A nanobody against a DUF6968 domain-containing protein

We start with a nanobody of 126 residues, resting its CDR2 and CDR3 loops against a DUF6968 domain-containing protein from Niastella. Every structure and effect here is predicted, and none rests on a binding measurement.

The target sequence is: MRTYIAERTLYLKNADEEVKEVNLGIGQPYYREEGNWACPIQLIGLFENLSDVPGEDSFQALMLAQNLARTLLNALVEKGWSVYCFEDKEVDVDTLFKVGI

The starting binder is: QVQLQESGGGLVQAGGSLRLSCAASGNISSIFAMGWYRQAPGKERELVASIIHLGVTNYADSVKGRFTISRDNAKNTVYLQMNSLKPEDTAVYYCAAVTDVLEWIRIRDPDSVKYWGQGTQVTVSS

Modelled complex:
């Protein structure tokens, strides 16, 4: 079982009232013996297992991991799914991944 | 239109290794993910592994730790390194490609696959 540094439960609904509970997790980037970095990612409810996201350094691996999650969720929204942070509070995916500076 | 060509199948003893290759040609830019499926006699075709351009992979539980999928983006080729082979790994192995994110999310369903290779036989003897 992996330890994640950021986690969130999302609820996804489509037009047919199908609901998926998705557990989003981003882990701590780490150096691999292969000579590059990787960042753990989970999207339980969409994928059973995903390999860690490779990157050239810890910053890139982290940024690529969150961008993959955003890309996957946006693709579902494009096909008619809605994303909720709480069971009754719909959110915009890009807002979910944006943090004010 | 994408064409997929498998190679590398054959006969091997249990405990042995094989490496499969799948070269993609045609409209390569349309491919979001590639992967391997297998079909044993009398069984349904099942996902073995998939990989996207970024290098993120997904494996069936039955092969996790024994098989490794990788890709060479310059050659538009994916590989399946199969180690510690067992007689139950005997099957026709098919290269597959999907063209969008939703097809990859549903990759365990063979109906999500847009393009199939012709298949290569892997036979693992006792």
């Amino acid at each position: 079982m992996r330890t994640y540094i950021a986690e969130r439960t999302l609820y996804l609904k489509n037009a047919d009232e199908e609901v998926k509970e998705v557990n989003l997790g981003i882990g701590q980037p780490y150096y691999r013996e292969e000579g590059n970095w990787a960042c753990p990612i989970q999207l339980i409810g969409l994928f059973e297992n995903l390999s860690d996201v490779p990157g050239e350094d810890s910053f890139q691996a982290l940024m690529l991991a969150q961008n993959l999650a955003r890309t996957l969720l946006n693709a579902l929204v494009e096909k008619g799914w809605s994303v909720y942070c709480f069971e009754d509070k719909e959110v915009d995916v890009d807002t979910l991944f944006k943090v004010g500076i | 239109q994408v064409q997929l060509q498998e190679s590398g199948g054959g006969l091997v003893q249990a405990g042995g290794s094989l490496r499969l290759s799948c070269a993609a040609s045609g409209n390569i830019s349309s491919i979001f993910a590639m992967g391997w499926y297998r079909q044993a006699p009398g069984k349904e075709r099942e996902l073995v592994a998939s990989i996207i351009h970024l290098g993120v992979t997904n494996y069936a539980d039955s092969v996790k730790g024994r098989f490794t999928i990788s890709r060479d983006n310059a050659k538009n080729t994916v590989y399946l390194q199969m180690n510690s082979l067992k007689p139950e790994d005997t099957a026709v192995y098919y290269c597959a490609a999907v063209t969008d994110v939703l097809e990859w999310i549903r990759i365990r369903d063979p109906d999500s696959v847009k393009y199939w290779g012709q298949g290569t036989q892997v036979t693992v003897s006792s």

Numbering is sequential along each chain, not by an antibody scheme. In CDR2, binder L54 and V56 rest on target V53 and the helical L64 and L68, while binder T57 hydrogen-bonds to target S51. In CDR3, binder V101, L102, W104 and I105 cover target F47 and L50 in a loop, and L72, A75, L76 and K79 on a helix. Each step makes replacements in the reference, the best design so far.

We begin with N to L at position 58, L to I at 102 and R to E at 106. The variant's predicted interaction gains strength over the reference. Where N58 only grazed target F47 and N49, leucine settles against F47 and L50, plausibly a better match for those oily side chains. Binder I102 adds target A75 to its contacts, and position 106 has no steady partner before or after. We cannot divide the credit, and all three carry forward.

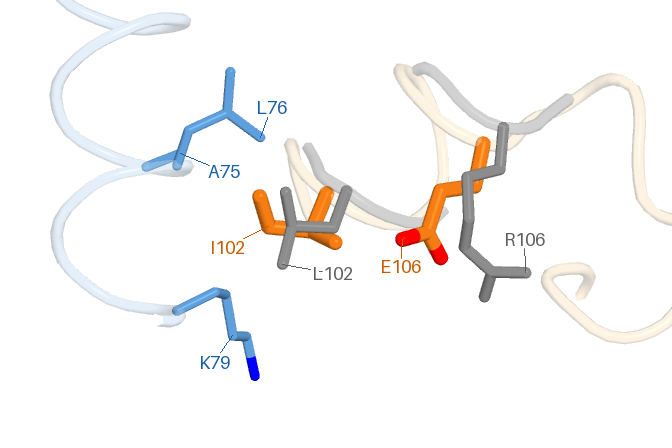
L to I at 102 and R to E at 106 near target A75, L76 and K79, with old side chains gray, new ones orange and target residues blue. Here and below, any dashes link polar atoms that lie close in one sampled model; the description keeps to bonds found in a majority of the models.

If we next engineer in T to A at position 57 and R to Y at 108, the target is expected to find a tighter partner. Alanine gives up threonine's side-chain hydrogen bond to target S51 but keeps the backbone bonds, and binder Y59 gains backbone pairing with target N49. Y108 brushes target L46, F47 and E48, where arginine had no steady contact. Both replacements join the reference.

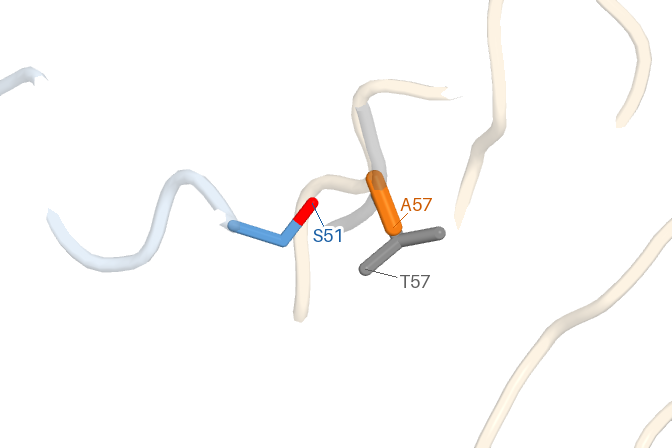
T to A at 57 beside target S51.

With V to L at position 56, the modelled hold loosens. The longer side chain leaves target V53 and L68 for L50, and neighbouring binder L54 loses target V53 and L64. The extra length seems to unsettle this hydrophobic cluster, so valine stays.

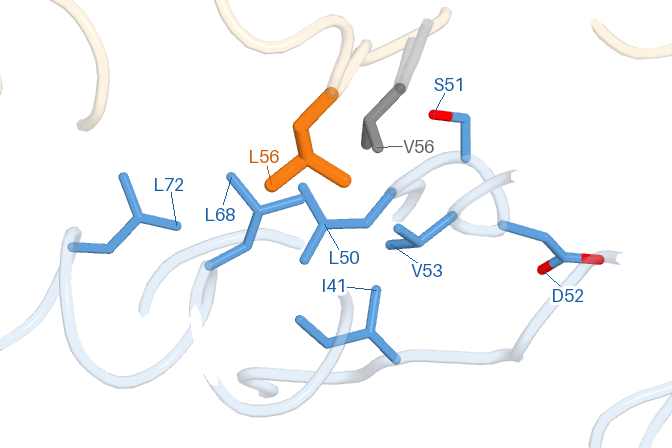
V to L at 56 near target L50, V53 and L68.

For L to K at position 54, the prediction reads far looser than the reference. Lysine abandons target V53, L64 and L68 for T71, probably because a charged tip suits that nonpolar patch poorly. A new salt bridge from binder D100 to target K79 does not make up for it.

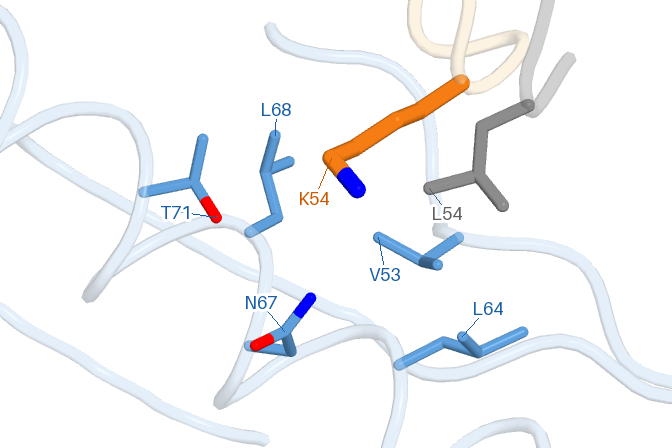
L to K at 54 near target V53, L64, L68 and T71.

If I had to sum up the prediction for I to P at position 105 in a word, it would be worse. Proline keeps target F47 and L76 but loses L72 and A75, and binder V101 slips off target T71 and A75. Its ring may both cover less surface and constrain the loop.

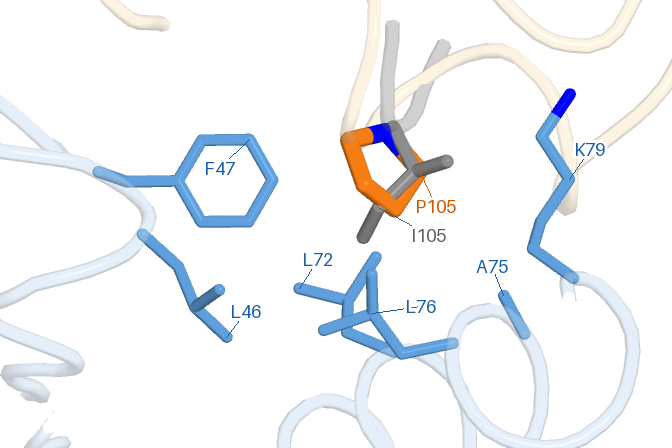
I to P at 105 near target F47, L72, A75 and L76.

The variant with L to M at position 58 loses predicted strength against the reference. Methionine holds on to target F47 but lets go of N49 and L50. Both side chains are hydrophobic, so leucine's branched shape likely matters.

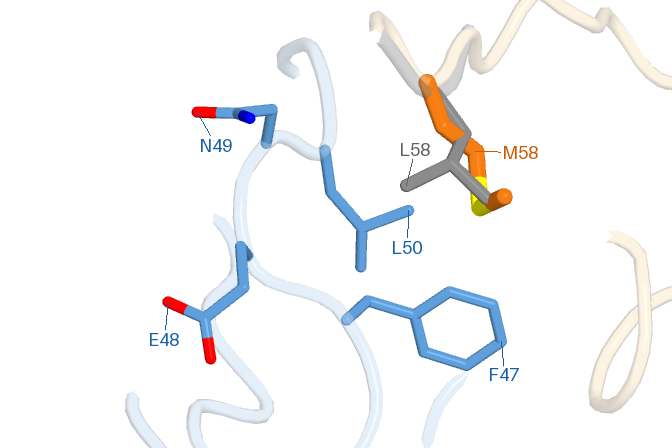
L to M at 58 near target F47, N49 and L50.

Put in A to Y at position 57 and I to M at both 102 and 105, and the target should find a looser partner, by prediction. Tyrosine adds packing on target S51, M102 trades target E78 for L76, and M105 trades target A75 for L46. Meanwhile binder L58 loses target L50, and binder Y59 its backbone pairing with target N49. No single replacement can be blamed.

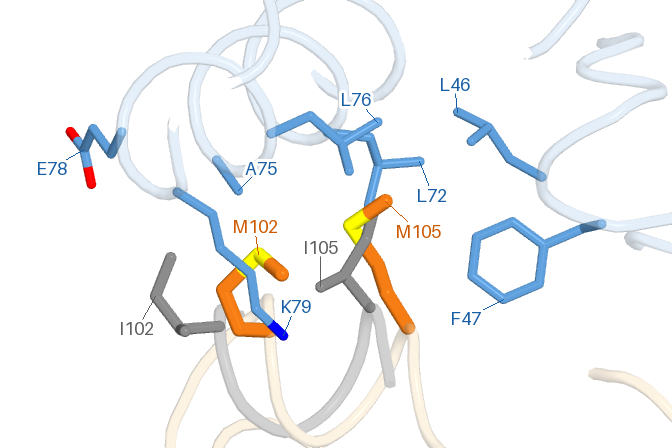
I to M at 102 and 105 near target L46, F47, A75, L76 and K79.

With W to M at position 104 and Y to L at 108, the computed hold loosens. Tryptophan lay firmly against target F47 and L72, which methionine only skims, and L108 keeps just a faint touch on target L46. Losing the broad indole ring is a plausible cause, though this step does not isolate it.

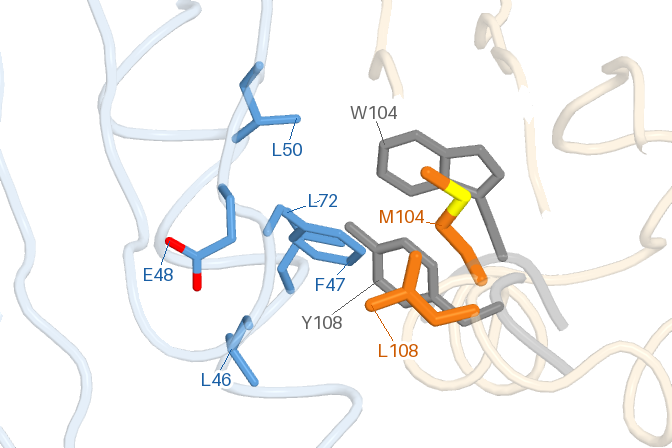
W to M at 104 and Y to L at 108 near target L46, F47 and L72.

For Y to F at position 108, the prediction reads on par with the reference. Without the hydroxyl, the light contacts with target L46, F47 and E48 fade, and binder W104 loses target F47. Those losses seem to cost little here, and the reference keeps tyrosine.

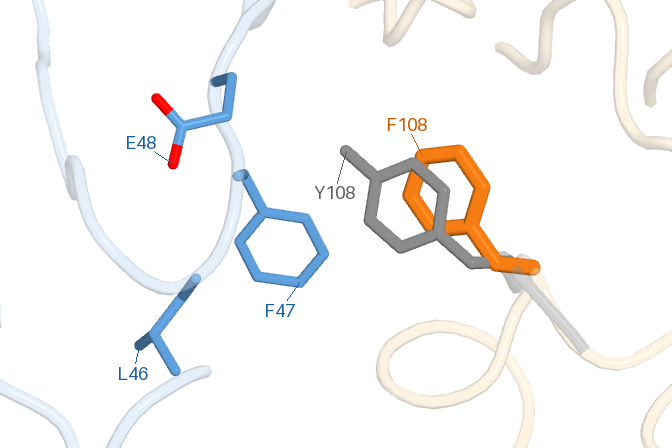
Y to F at 108 near target L46, F47 and E48.

Take L to V at position 54, V to L at 56 and Y to L at 59: in short, the prediction is much worse. The shorter V54 keeps only target L68, and L56 again moves to target L50. Binder L59 preserves the backbone bonds to target N49, so I suspect the disrupted packing at 54 and 56.

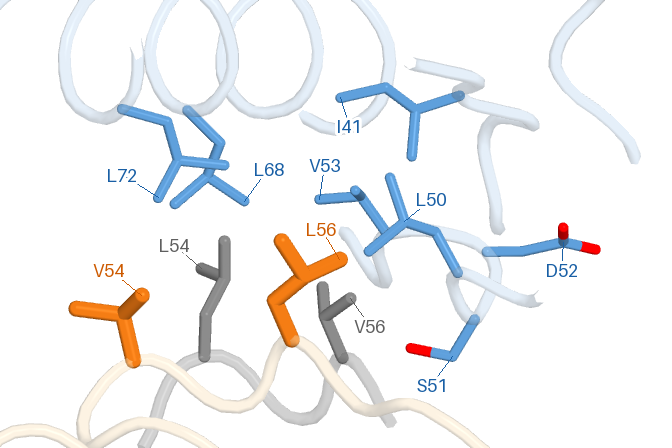
L to V at 54 and V to L at 56 near target L50, V53 and L68.

The variant with L to W at position 54, W to F at 104 and I to F at 107 loses modelled strength against the reference. W54 keeps target V53 and L68 but misses L64, and the smaller F104 keeps target L72 but misses F47. Position 107 has no steady contact either way, so lost packing at the other two is the likelier reason.

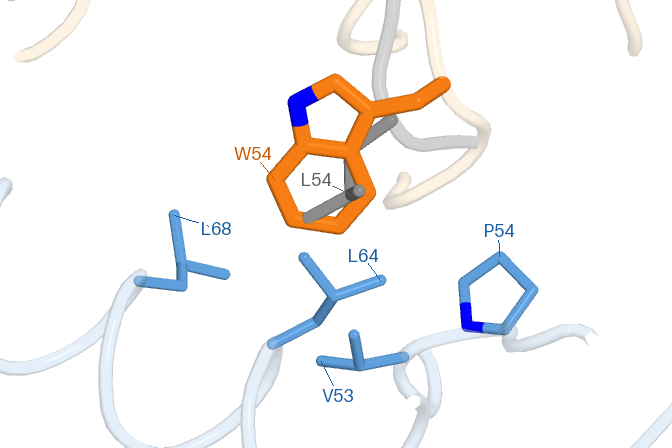
L to W at 54 near target V53, L64 and L68.

If we introduce V to N at position 56, I to F at 105 and Y to H at 108, the target is predicted to find a far looser partner. The binder has no reliable placement, so we cannot read new contacts. Putting a polar group against target V53 and L68, or a bulky ring where isoleucine sat, could be responsible.

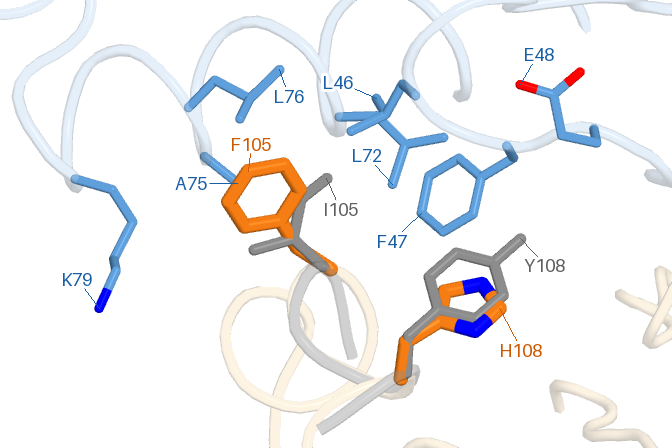
I to F at 105 and Y to H at 108 near target F47, E48, L72 and L76, with the variant laid onto the earlier design's pose.

With I to W at position 105 and E to D at 106, the predicted hold loosens sharply. Tryptophan reaches target K20, L46 and W81 and hydrogen-bonds to the L46 backbone, but leaves L72 and A75. D106 loses glutamate's faint touch on target K79. Binder V101 and I102 also lose helix contacts, suggesting that the large ring displaces the loop.

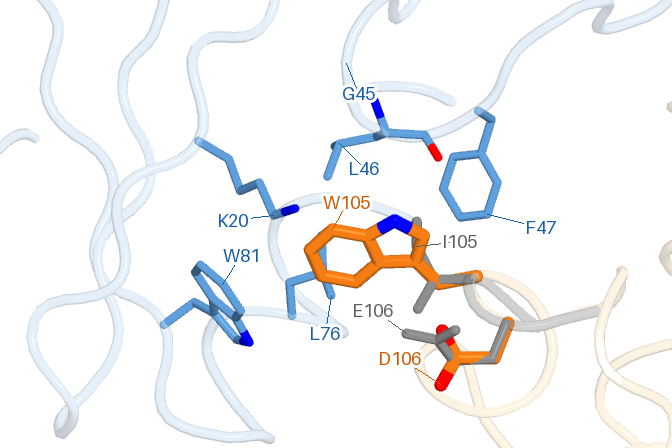
I to W at 105 and E to D at 106 near target K20, L46, F47 and W81, with the old binder laid onto the new pose.

For I to V at position 105, the prediction reads tighter than the reference. Valine touches the same target residues, F47, L72, A75 and L76, so the contacts do not explain the gain. Perhaps one carbon fewer lets the branched side chain sit more comfortably. Valine carries forward.

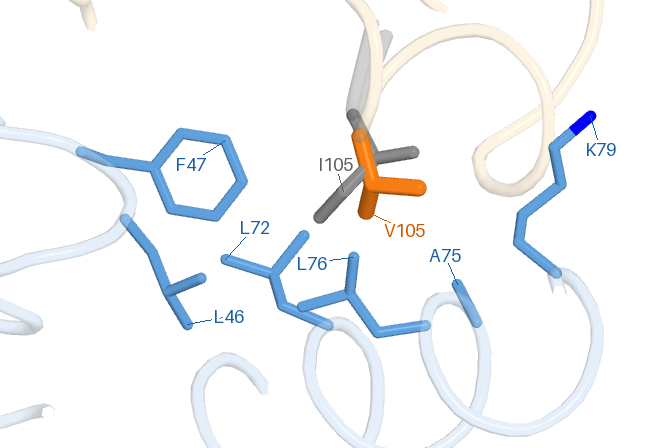
I to V at 105 near target F47, L72, A75 and L76.

Summing up L to F at position 54, G to S at 55 and L to E at 58, I would call the prediction much worse. F54 loses steady contact altogether, S55 only grazes target S51, and E58 keeps target F47 but loses N49 and L50. Two hydrophobic anchors are disturbed at once, one of them by a charge, which probably explains the drop.

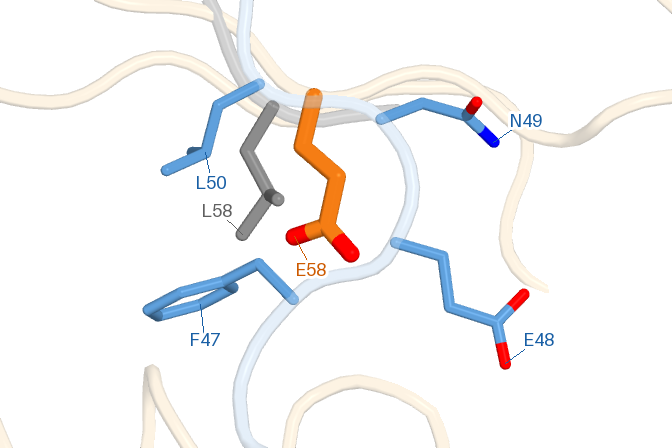
L to E at 58 near target F47, N49 and L50.

The variant with I to V at position 52, L to M at 58 and Y to F at 59 loses a great deal of predicted strength. Shortening binder I52 removes its contact with target L68, which binder L54 also loses. M58 leaves target N49, and F59 keeps only part of the backbone bonding to it. These losses may add up across CDR2.

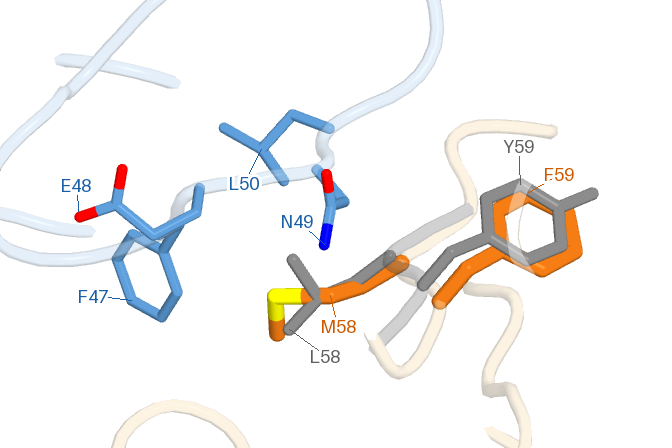
L to M at 58 and Y to F at 59 near target F47, N49 and L50.

Give the binder A to Y at position 57, V to I at 105 and E to A at 106, and the target is expected to find a looser partner. Tyrosine again rests on target S51, but I105 misses target A75 and A106 gives up glutamate's packing on target K79. Binder I52 and L54 both lose target L68. The result agrees with the single replacement at 105, though the others may contribute.

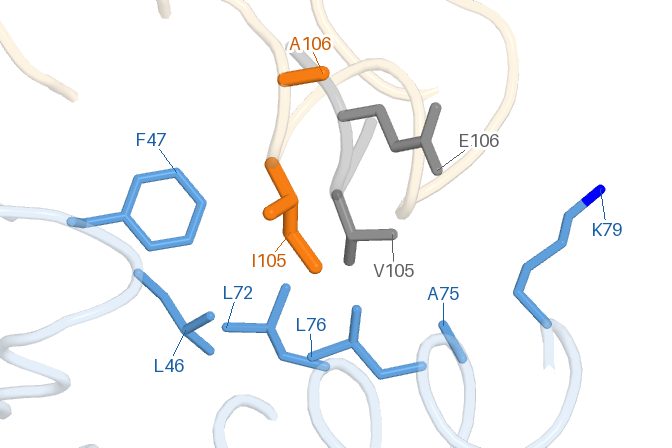
V to I at 105 and E to A at 106 near target F47, A75, L76 and K79.

The best design overall carries A57, L58, I102, V105, E106 and Y108. It is predicted to bind far better than the start, with a confidently modelled interface.

Its sequence is: QVQLQESGGGLVQAGGSLRLSCAASGNISSIFAMGWYRQAPGKERELVASIIHLGVALYADSVKGRFTISRDNAKNTVYLQMNSLKPEDTAVYYCAAVTDVIEWVEIYDPDSVKYWGQGTQVTVSS

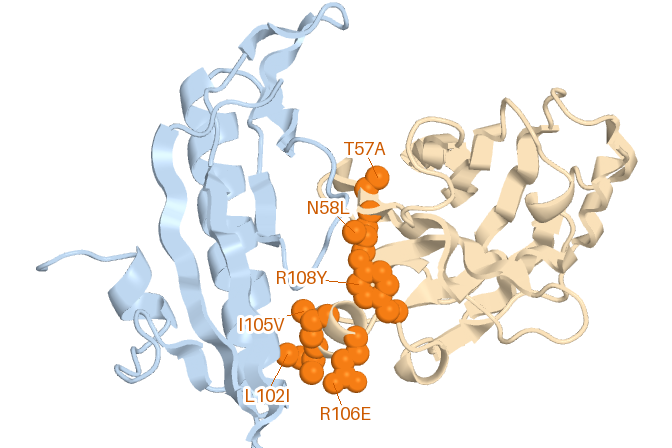
The final complex, with the target pale blue, the binder pale orange and side chains that differ from the start as orange spheres.

So what does this target want? The predictions favor closely fitted hydrophobic side chains. In CDR2, that means binder I52, L54 and V56 around target V53, L64 and L68, and binder L58 against target F47 and L50. Alongside them, the backbone at binder 57 and 59 pairs with target S51 and N49, and alanine suffices at 57.

In CDR3, they favor binder V101 and I102 along the target helix, the broad W104 on target F47 and L72, and a compact, branched V105 between that loop and helix. Binder E106 rests on target K79, though its own contribution is never isolated, and 108 accepts tyrosine or phenylalanine.

They argue against lysine at 54, leucine at 56, methionine at 58 and proline at 105. From combined replacements only, they also caution against large rings at 54 or 105 and a smaller side chain at 104. And they give no reason to trade hydrophobic fit for a salt bridge to target K79.